# Designing an antibody against a ribosomal L25p family protein

The target is a ribosomal L25p family protein from Actinomycetaceae, possibly a single domain of it.

Target sequence: MADVIRLEATVRTDFGKGFARRSRMAGKVPAVVYGPNLAPVHVELPGHEVFMIVKNNRQATLSIAFDGKEQLAVIKDVQRHPVRRDILHVDLVAVEG

The binder is an antibody Fv, starting from: VH: EVQLVESGGGLVKPGGSLRLSCAASGFTLSSFAMNWVRQAPGKGLEWVGRINPKGLIVPTDYAAPVKGRFTISRDDSKNTLYLQMNSLKSEDTAVYYCTTVYKDLLTGKYFDYWGQGTLVTVSS VL: QSVLTQPPSVSGAPGQRVTISCTGSSSNIGRGLNVYWYQQLPGTAPKLIIYGKNNRPSGVPDRFSASKSGPSASLAITGLQAEDEADYYCQSAEIGSSLTLVFGTGTKVTVL

Computed backbone of the complex, before any changes:
Amino acid sequence: MADVIRLEATVRTDFGKGFARRSRMAGKVPAVVYGPNLAPVHVELPGHEVFMIVKNNRQATLSIAFDGKEQLAVIKDVQRHPVRRDILHVDLVAVEG
Amino acid sequence: EVQLVESGGGLVKPGGSLRLSCAASGFTLSSFAMNWVRQAPGKGLEWVGRINPKGLIVPTDYAAPVKGRFTISRDDSKNTLYLQMNSLKSEDTAVYYCTTVYKDLLTGKYFDYWGQGTLVTVSS
Amino acid sequence: QSVLTQPPSVSGAPGQRVTISCTGSSSNIGRGLNVYWYQQLPGTAPKLIIYGKNNRPSGVPDRFSASKSGPSASLAITGLQAEDEADYYCQSAEIGSSLTLVFGTGTKVTVL
Repeated sequence: MADVIRLEATVRTDFGKGFARRSRMAGKVPAVVYGPNLAPVHVELPGHEVFMIVKNNRQATLSIAFDGKEQLAVIKDVQRHPVRRDILHVDLVAVEG
Repeated sequence: EVQLVESGGGLVKPGGSLRLSCAASGFTLSSFAMNWVRQAPGKGLEWVGRINPKGLIVPTDYAAPVKGRFTISRDDSKNTLYLQMNSLKSEDTAVYYCTTVYKDLLTGKYFDYWGQGTLVTVSS
Repeated sequence: QSVLTQPPSVSGAPGQRVTISCTGSSSNIGRGLNVYWYQQLPGTAPKLIIYGKNNRPSGVPDRFSASKSGPSASLAITGLQAEDEADYYCQSAEIGSSLTLVFGTGTKVTVL
């Protein structure tokens, strides 16, 4: 069994609180993949899979698949609603295996 | 044509302050993660800190020896990066570079931009 | 602050191969973060010669190559030429409570 969890992602073209909220209502979680020498890529991740990873294996290495590419990343930070606790956004830092 | 031009270096006494500028031309500074890197005379490269691109809600990161004393900022209207240096020490004596080494995953484009450096001397 | 360890100097005759080691840890290179290599000629700003695994920017000759294994990386220069005499630095990053960059201690390459 591979140690890397693969997530299908869609590159985001719309930003702002209204767009992020609509994405979450559609079952997606906004995220960013960035690095110290890497342009940020803003994506939408499948919300249920993200929830399960954060709950059960937050330290996992993820393979973020978008536009025919795959980028390894790790969770750096998870932003949650202060009352409801649902995941609002995930910050991912790119790594290479 | 891409250029990064640092300015504002000079001689300052310990405990003093100095503000460095890095003027960018040929690209939009706020689209890139920008770093300050310093090099003491005859010594190696040392990372100082990084400001993230506009729209990335991630805090500015600093190297431990300068955290709390140095502040990186950006003025998008002037396409200029700044380094505010307070409580300067002799150990801060160095040439200071603004730089970005940066890859765009979506396009595959690659960027390697360095300024010429500006010398800061902290001496009694 | 973390640092990547490099030999202070290496030397070789023209046409020879030299290698420069870059030893990190499980928190930087060993975590899978990329290793970048820079050449610095006297009196000039550093210039990137290797990025990612083993990619060369346009204009960097193919006699420069790099590899990494575990917490360590290596730069190789084959067909050593007089203009290769410079200081060389590796650079990686560390992921902790913050995302920091870490440079190597630097290596002076001397062409005999």

The site includes a loop from Gly35 to Pro40, strand residues such as Tyr34, Phe66, Lys76 and Val93, and the tail around Glu96. Antibody residues are marked VH or VL, and unmarked residues are the target's. Numbering is sequential along each chain. All structures and binding effects here are computed, not measured.

## CDR-L1 and the heavy-chain loops

VL Asn34 rests against Glu96. Before VL N34R goes on an order sheet, does it hurt binding?

No, it is predicted to be essentially neutral, and the starting design stays. Arginine keeps the Glu96 contact and adds a hydrogen bond to Gln71, which may only repay the cost of ordering a flexible side chain.

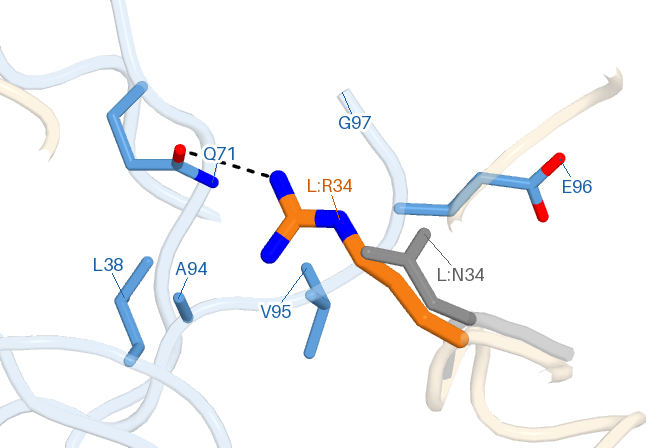
VL N34R near Gln71 and Glu96, with the old side chain gray, the new one orange and target residues blue. Dashes in these pictures mark polar contacts in a single prediction; some don't hold up in repeat predictions, and the text doesn't count them.

VH Leu106 lies against Phe66, VL Asn34 meets Glu96, and VL Gln91 grazes Asn37. Is VH L106I with VL N34R/Q91N favourable or unfavourable?

Neither: it looks neutral in the model and is set aside. VH Ile106 gains a backbone hydrogen bond to Lys69, while VH Val101 loses one to Asn37, perhaps an even trade. VL Arg34 only brushes Gln71 and Val95, and VL Asn91 has no stable partner.

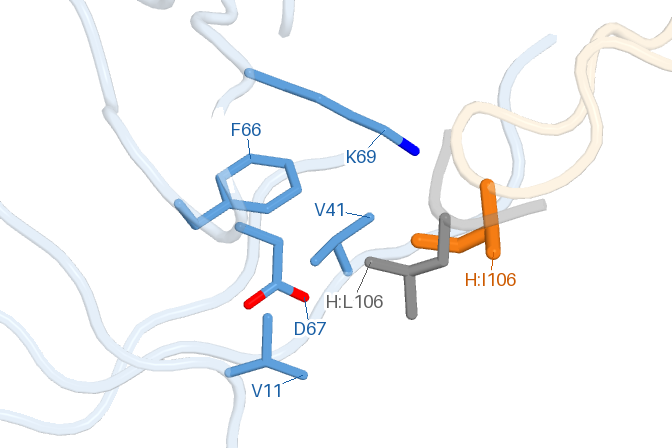
VH L106I with Phe66 and Lys69.

VH Arg50 contacts Pro36, VL Arg31 contacts Val74, and VL Gly32 shares a backbone hydrogen bond with Glu96. Does VH R50L with VL R31I/G32K compromise binding relative to the starting design?

Yes, predicted binding weakens, and the mutant is dropped. VL Lys32 preserves the backbone bond, but VH Leu50 leaves Pro36 and VL Ile31 merely skims Val95. Losing the reach of the two arginines may be the cost.

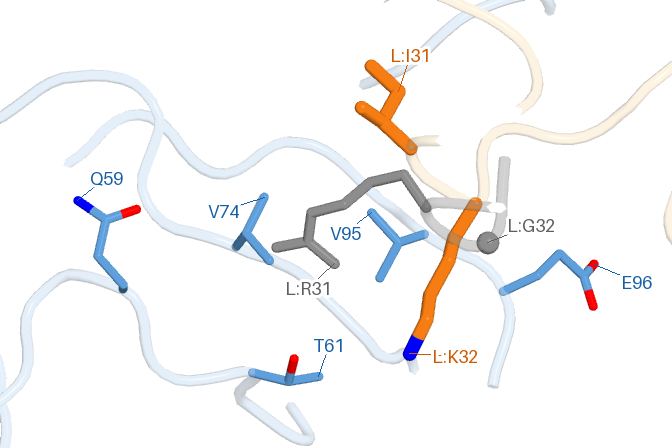
VL R31I/G32K with Val74, Val95 and Glu96.

VH Asn35 and VH Gly55 lightly touch Pro36 and His42 respectively, VH Tyr102 covers Leu38 and Ala39, and VL Gly32 bonds to Glu96. Would you expect VH N35R/G55D/Y102F with VL G32P to help engagement?

No, it is predicted to hinder engagement severely and is discarded. The model finds no reliable bound arrangement, so contacts cannot explain the loss. Proline restricts the backbone and removes its amide hydrogen, and the arginine could crowd Pro36, but neither is tested alone.

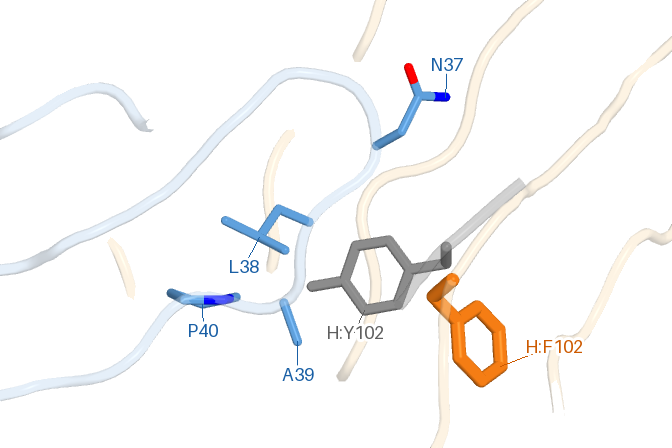
VH Y102F laid onto the earlier design's pose, beside Leu38 and Ala39.

## Around the Pro36 loop

VH Lys103 pairs its backbone with those of Asn37 and Ala39 and leans on Leu38. Would ordering VH K103L mean weaker binding?

No, it actually helps predicted binding, and this becomes the best design so far. Leucine keeps the same contacts. It probably suits the nonpolar Leu38 better because it brings no charge that needs water around it.

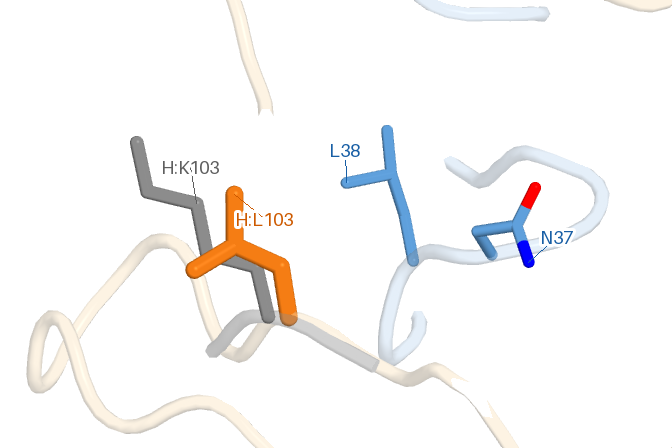
VH K103L beside Asn37 and Leu38.

VL Leu33 now just brushes Val93, Ala94 and Val95. Is VL L33I favourable or unfavourable?

Neither, by prediction, so leucine stays. Isoleucine also reaches Pro36 and Glu96, but all its contacts are faint. Elsewhere, a new backbone hydrogen bond from VL Gly96 to Lys76 may offset VH Arg50 slipping off Pro36.

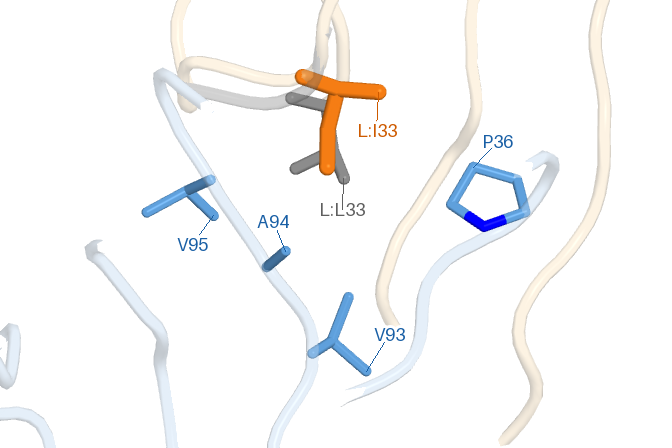
VL L33I with Pro36, Val93, Ala94 and Val95.

VH Asp104 sits against Ala39, VL Ser98 grazes Lys76, and VL Leu101 presses on Pro36. Does VH D104E with VL S98D/L101I compromise binding relative to the best design so far?

No, it is a computed improvement, and all three replacements carry forward. Each keeps its predecessor's partner, so the contacts do not explain the gain. VL Asp98 might attract Lys76, or VL Ile101 might fit Pro36 more closely.

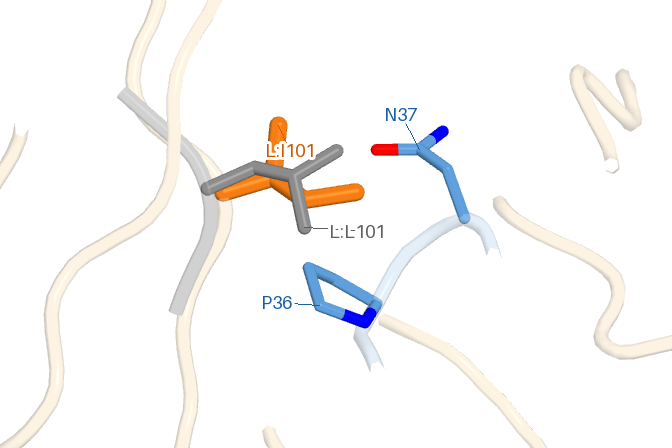
VL L101I beside Pro36 and Asn37.

VH Pro53 lies against Pro40. Would you expect VH P53T to help the antibody engage?

No, modelled engagement seems unaffected, and proline is retained. Threonine makes only glancing contact with Pro40, while VL Lys53 gains a backbone hydrogen bond to Glu96 that may compensate.

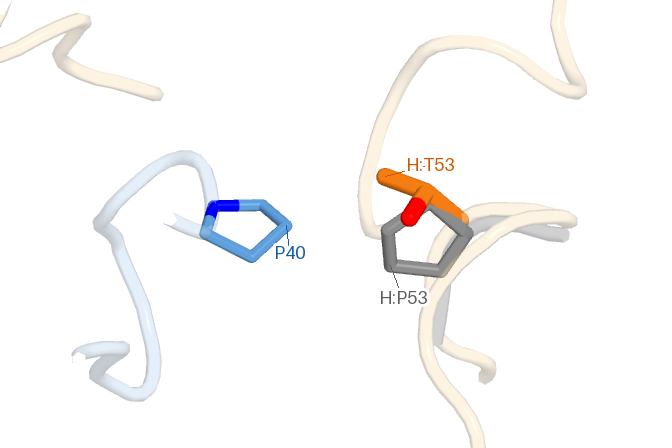
VH P53T beside Pro40.

## The strands flanking the loop

VH Tyr102 covers Leu38 and Ala39, VL Asn34 now only skims Glu96, and VL Leu99 nestles among Tyr34, Gly35, Pro36 and Val93. Before VH Y102Q with VL N34R/L99N is ordered, does it hurt binding?

Yes, predicted binding suffers, and the mutant is dropped despite many new contacts. VH Gln102 spans Asn37 to Ala39, VL Arg34 meets Leu38 and bonds to Gln71, and VL Asn99 hydrogen-bonds to Tyr34 and Lys76. Other contacts shift, including loss of the VL Ser97 bond to Lys76. Since VL N34R alone was neutral earlier, one plausible cause is the lost nonpolar packing at VL 99, which polar bonds competing with water may not repay.

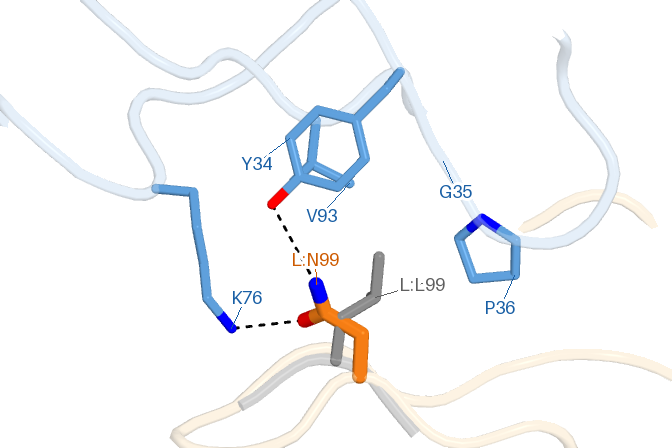
VL L99N among Tyr34, Pro36, Lys76 and Val93.

VH Leu105 contacts Leu38, Val41 and Gln71. Would you call VH L105F favourable or unfavourable?

Neither: the prediction is neutral, so leucine remains. The ring settles against Phe66 and Lys69 instead, apparently exchanging one patch for another of similar value.

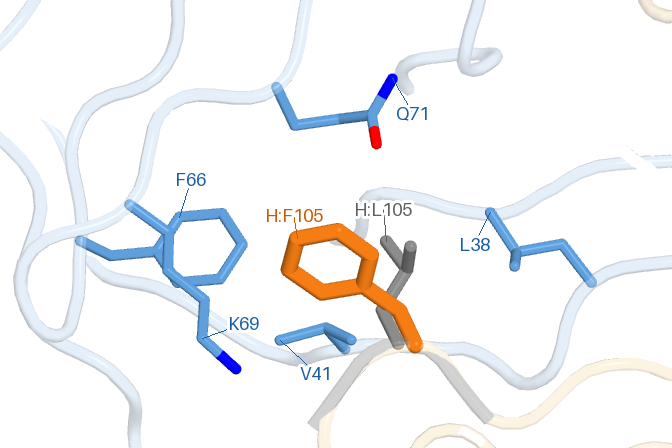
VH L105F with Leu38, Val41, Phe66, Lys69 and Gln71.

VH Glu104 touches Ala39, VL Gly32 bonds to Glu96, and VL Leu99 covers Tyr34, Gly35, Pro36 and Val93. Does VH E104L with VL G32N/L99I compromise binding?

Yes, it is computed to bind less well than the best design so far and is not kept. VH Leu104 hardly reaches Ala39, VL Asn32 keeps the backbone bond and adds packing against Glu96, and VL Ile99 trades Gly35 for Lys76. The altered branching at VL 99 or the lost glutamate could be responsible, but the effects cannot be separated.

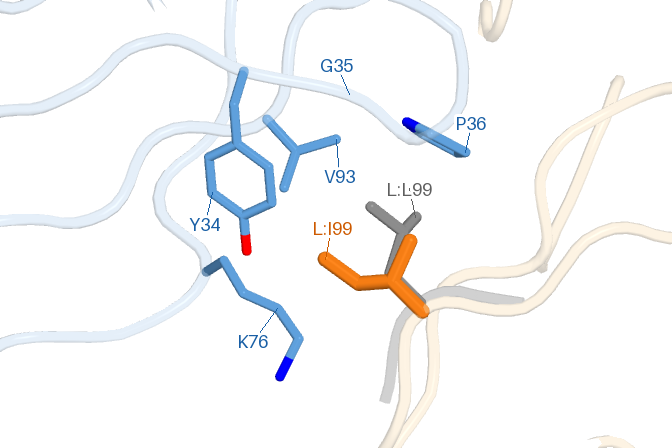
VL L99I among Tyr34, Gly35, Pro36, Lys76 and Val93.

## Both chains along Tyr34 to Pro40

VH Val58 meets Tyr34, VH Tyr102 covers Leu38 and Ala39, and VL Lys53 rests on Glu96. VH Leu103 lies on Leu38 while bonding to Asn37 and Ala39. Would you expect VH V58K/Y102S/L103W with VL K53T to help engagement?

Yes, it is predicted to help, and all four replacements join the best design so far. VH Trp103 keeps both backbone bonds and the Leu38 contact. Yet VH Ser102 only grazes Asn37, VL Thr53 has no lasting contact, and VH Lys58 sits near the like-charged Lys76. Some neighbouring packing on Pro36, Leu38 and Pro40 is also lost, while VH Ile57 newly meets Asp77, Val78 and Gln79. That patch and the broad tryptophan ring may outweigh the losses, though no single replacement can take the credit.

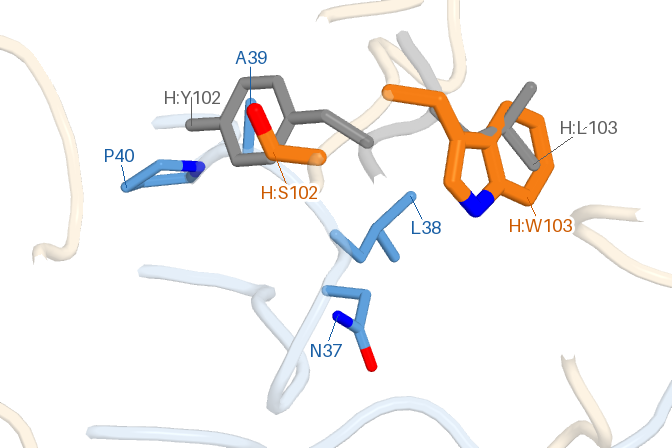
VH Y102S/L103W along Asn37, Leu38, Ala39 and Pro40.

VL Leu33 still skims Val93, Ala94 and Val95. If VL L33I were ordered in this new background, would it hurt binding?

No, it is again essentially neutral in the model and is not adopted. Isoleucine lightly touches Pro36, Ala94 and Val95, probably too loosely for its shape to matter.

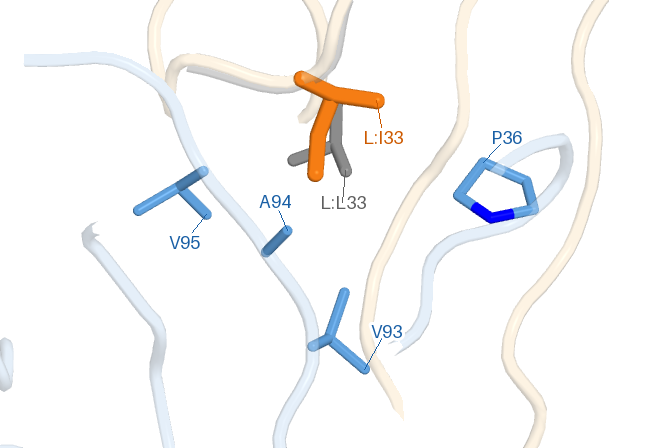
VL L33I near Pro36, Val93, Ala94 and Val95.

VL Ile101 presses on Pro36. Is VL I101K favourable or unfavourable?

It is predicted to be strongly unfavourable, so isoleucine stays. Lysine still contacts Pro36, and VH Ser102 even gains packing against Asn37, so lost contacts are not the explanation. More likely, a position that accepts leucine and isoleucine shields lysine's charge from water at considerable cost.

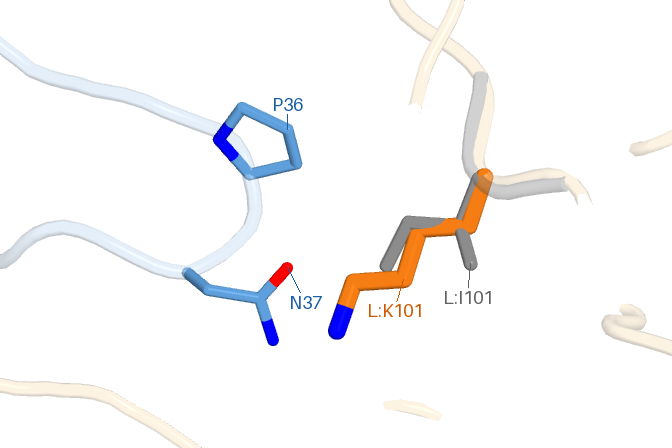
VL I101K beside Pro36 and Asn37.

VH Arg50 now grazes Pro36, VH Pro53 meets Pro40, and VL Tyr36 lies against Asn37. VH Trp103 covers Leu38 and bonds to Asn37 and Ala39. Does VH R50L/P53L/W103I with VL Y36N compromise binding?

Yes, predicted binding falls sharply, and the mutant is discarded. VH Leu50 has no stable contact, while VH Leu53 still meets Pro40. VH Ile103 keeps the backbone bonds but loses Leu38, VL Asn36 replaces packing with a hydrogen bond to Asn37, and VL Thr53 gains one to Glu96. Removing two aromatic rings from the loop is a plausible cause, though neither is isolated.

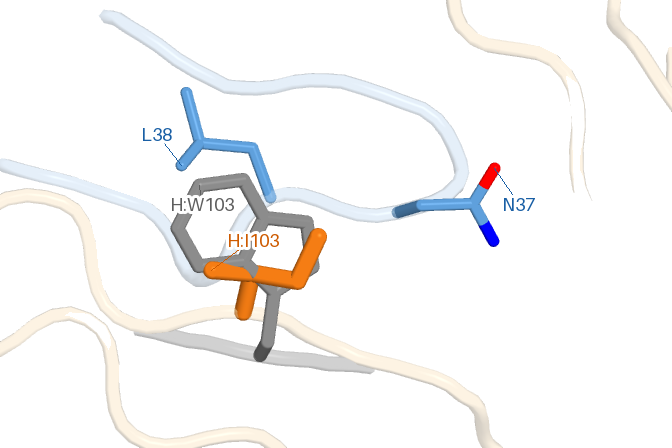
VH W103I beside Asn37 and Leu38.

## The whole interface

The overall best design carries VH V58K/Y102S/K103W/D104E and VL K53T/S98D/L101I. It is predicted to bind far better than the start, with a confidently modelled interface.

Final sequence: VH: EVQLVESGGGLVKPGGSLRLSCAASGFTLSSFAMNWVRQAPGKGLEWVGRINPKGLIKPTDYAAPVKGRFTISRDDSKNTLYLQMNSLKSEDTAVYYCTTVSWELLTGKYFDYWGQGTLVTVSS VL: QSVLTQPPSVSGAPGQRVTISCTGSSSNIGRGLNVYWYQQLPGTAPKLIIYGTNNRPSGVPDRFSASKSGPSASLAITGLQAEDEADYYCQSAEIGSDLTIVFGTGTKVTVL

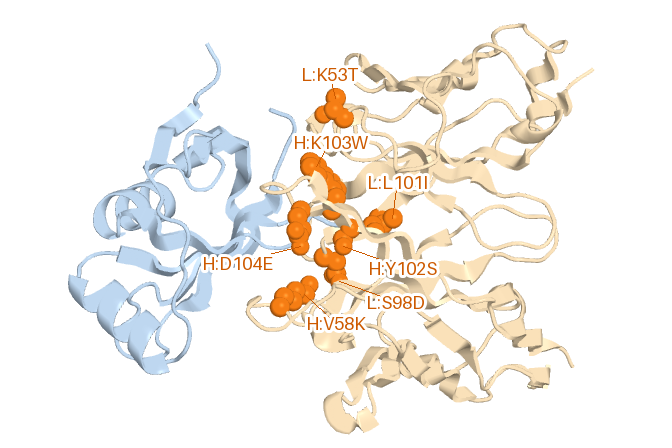
The final complex, with the target pale blue, the binder pale orange and side chains that differ from the start as orange spheres.

The predictions favour a binder that pairs with the backbone of Asn37 and Ala39 and surrounds that loop with nonpolar side chains. At VH 103, leucine outperforms lysine against Leu38, and tryptophan serves in the best design. Pro36 favours leucine or isoleucine at VL 101. Leucine at VL 99 and tyrosine at VL 36 seem worth keeping, although that evidence comes from combined replacements.

Around this core, the model places VH Leu56 and VH Ile57 on the strands near Tyr34 and Asp91, and VH Leu105 and VH Leu106 on Phe66. Backbone hydrogen bonds link VL Gly32 to Glu96 and VL Ser97 to Lys76.

The predictions argue most clearly against lysine at VL 101 and, more tentatively, against trading packing around the loop for side-chain hydrogen bonds. Extra contacts at the edge, as at VL 33 and VL 34, bring no predicted gain on their own.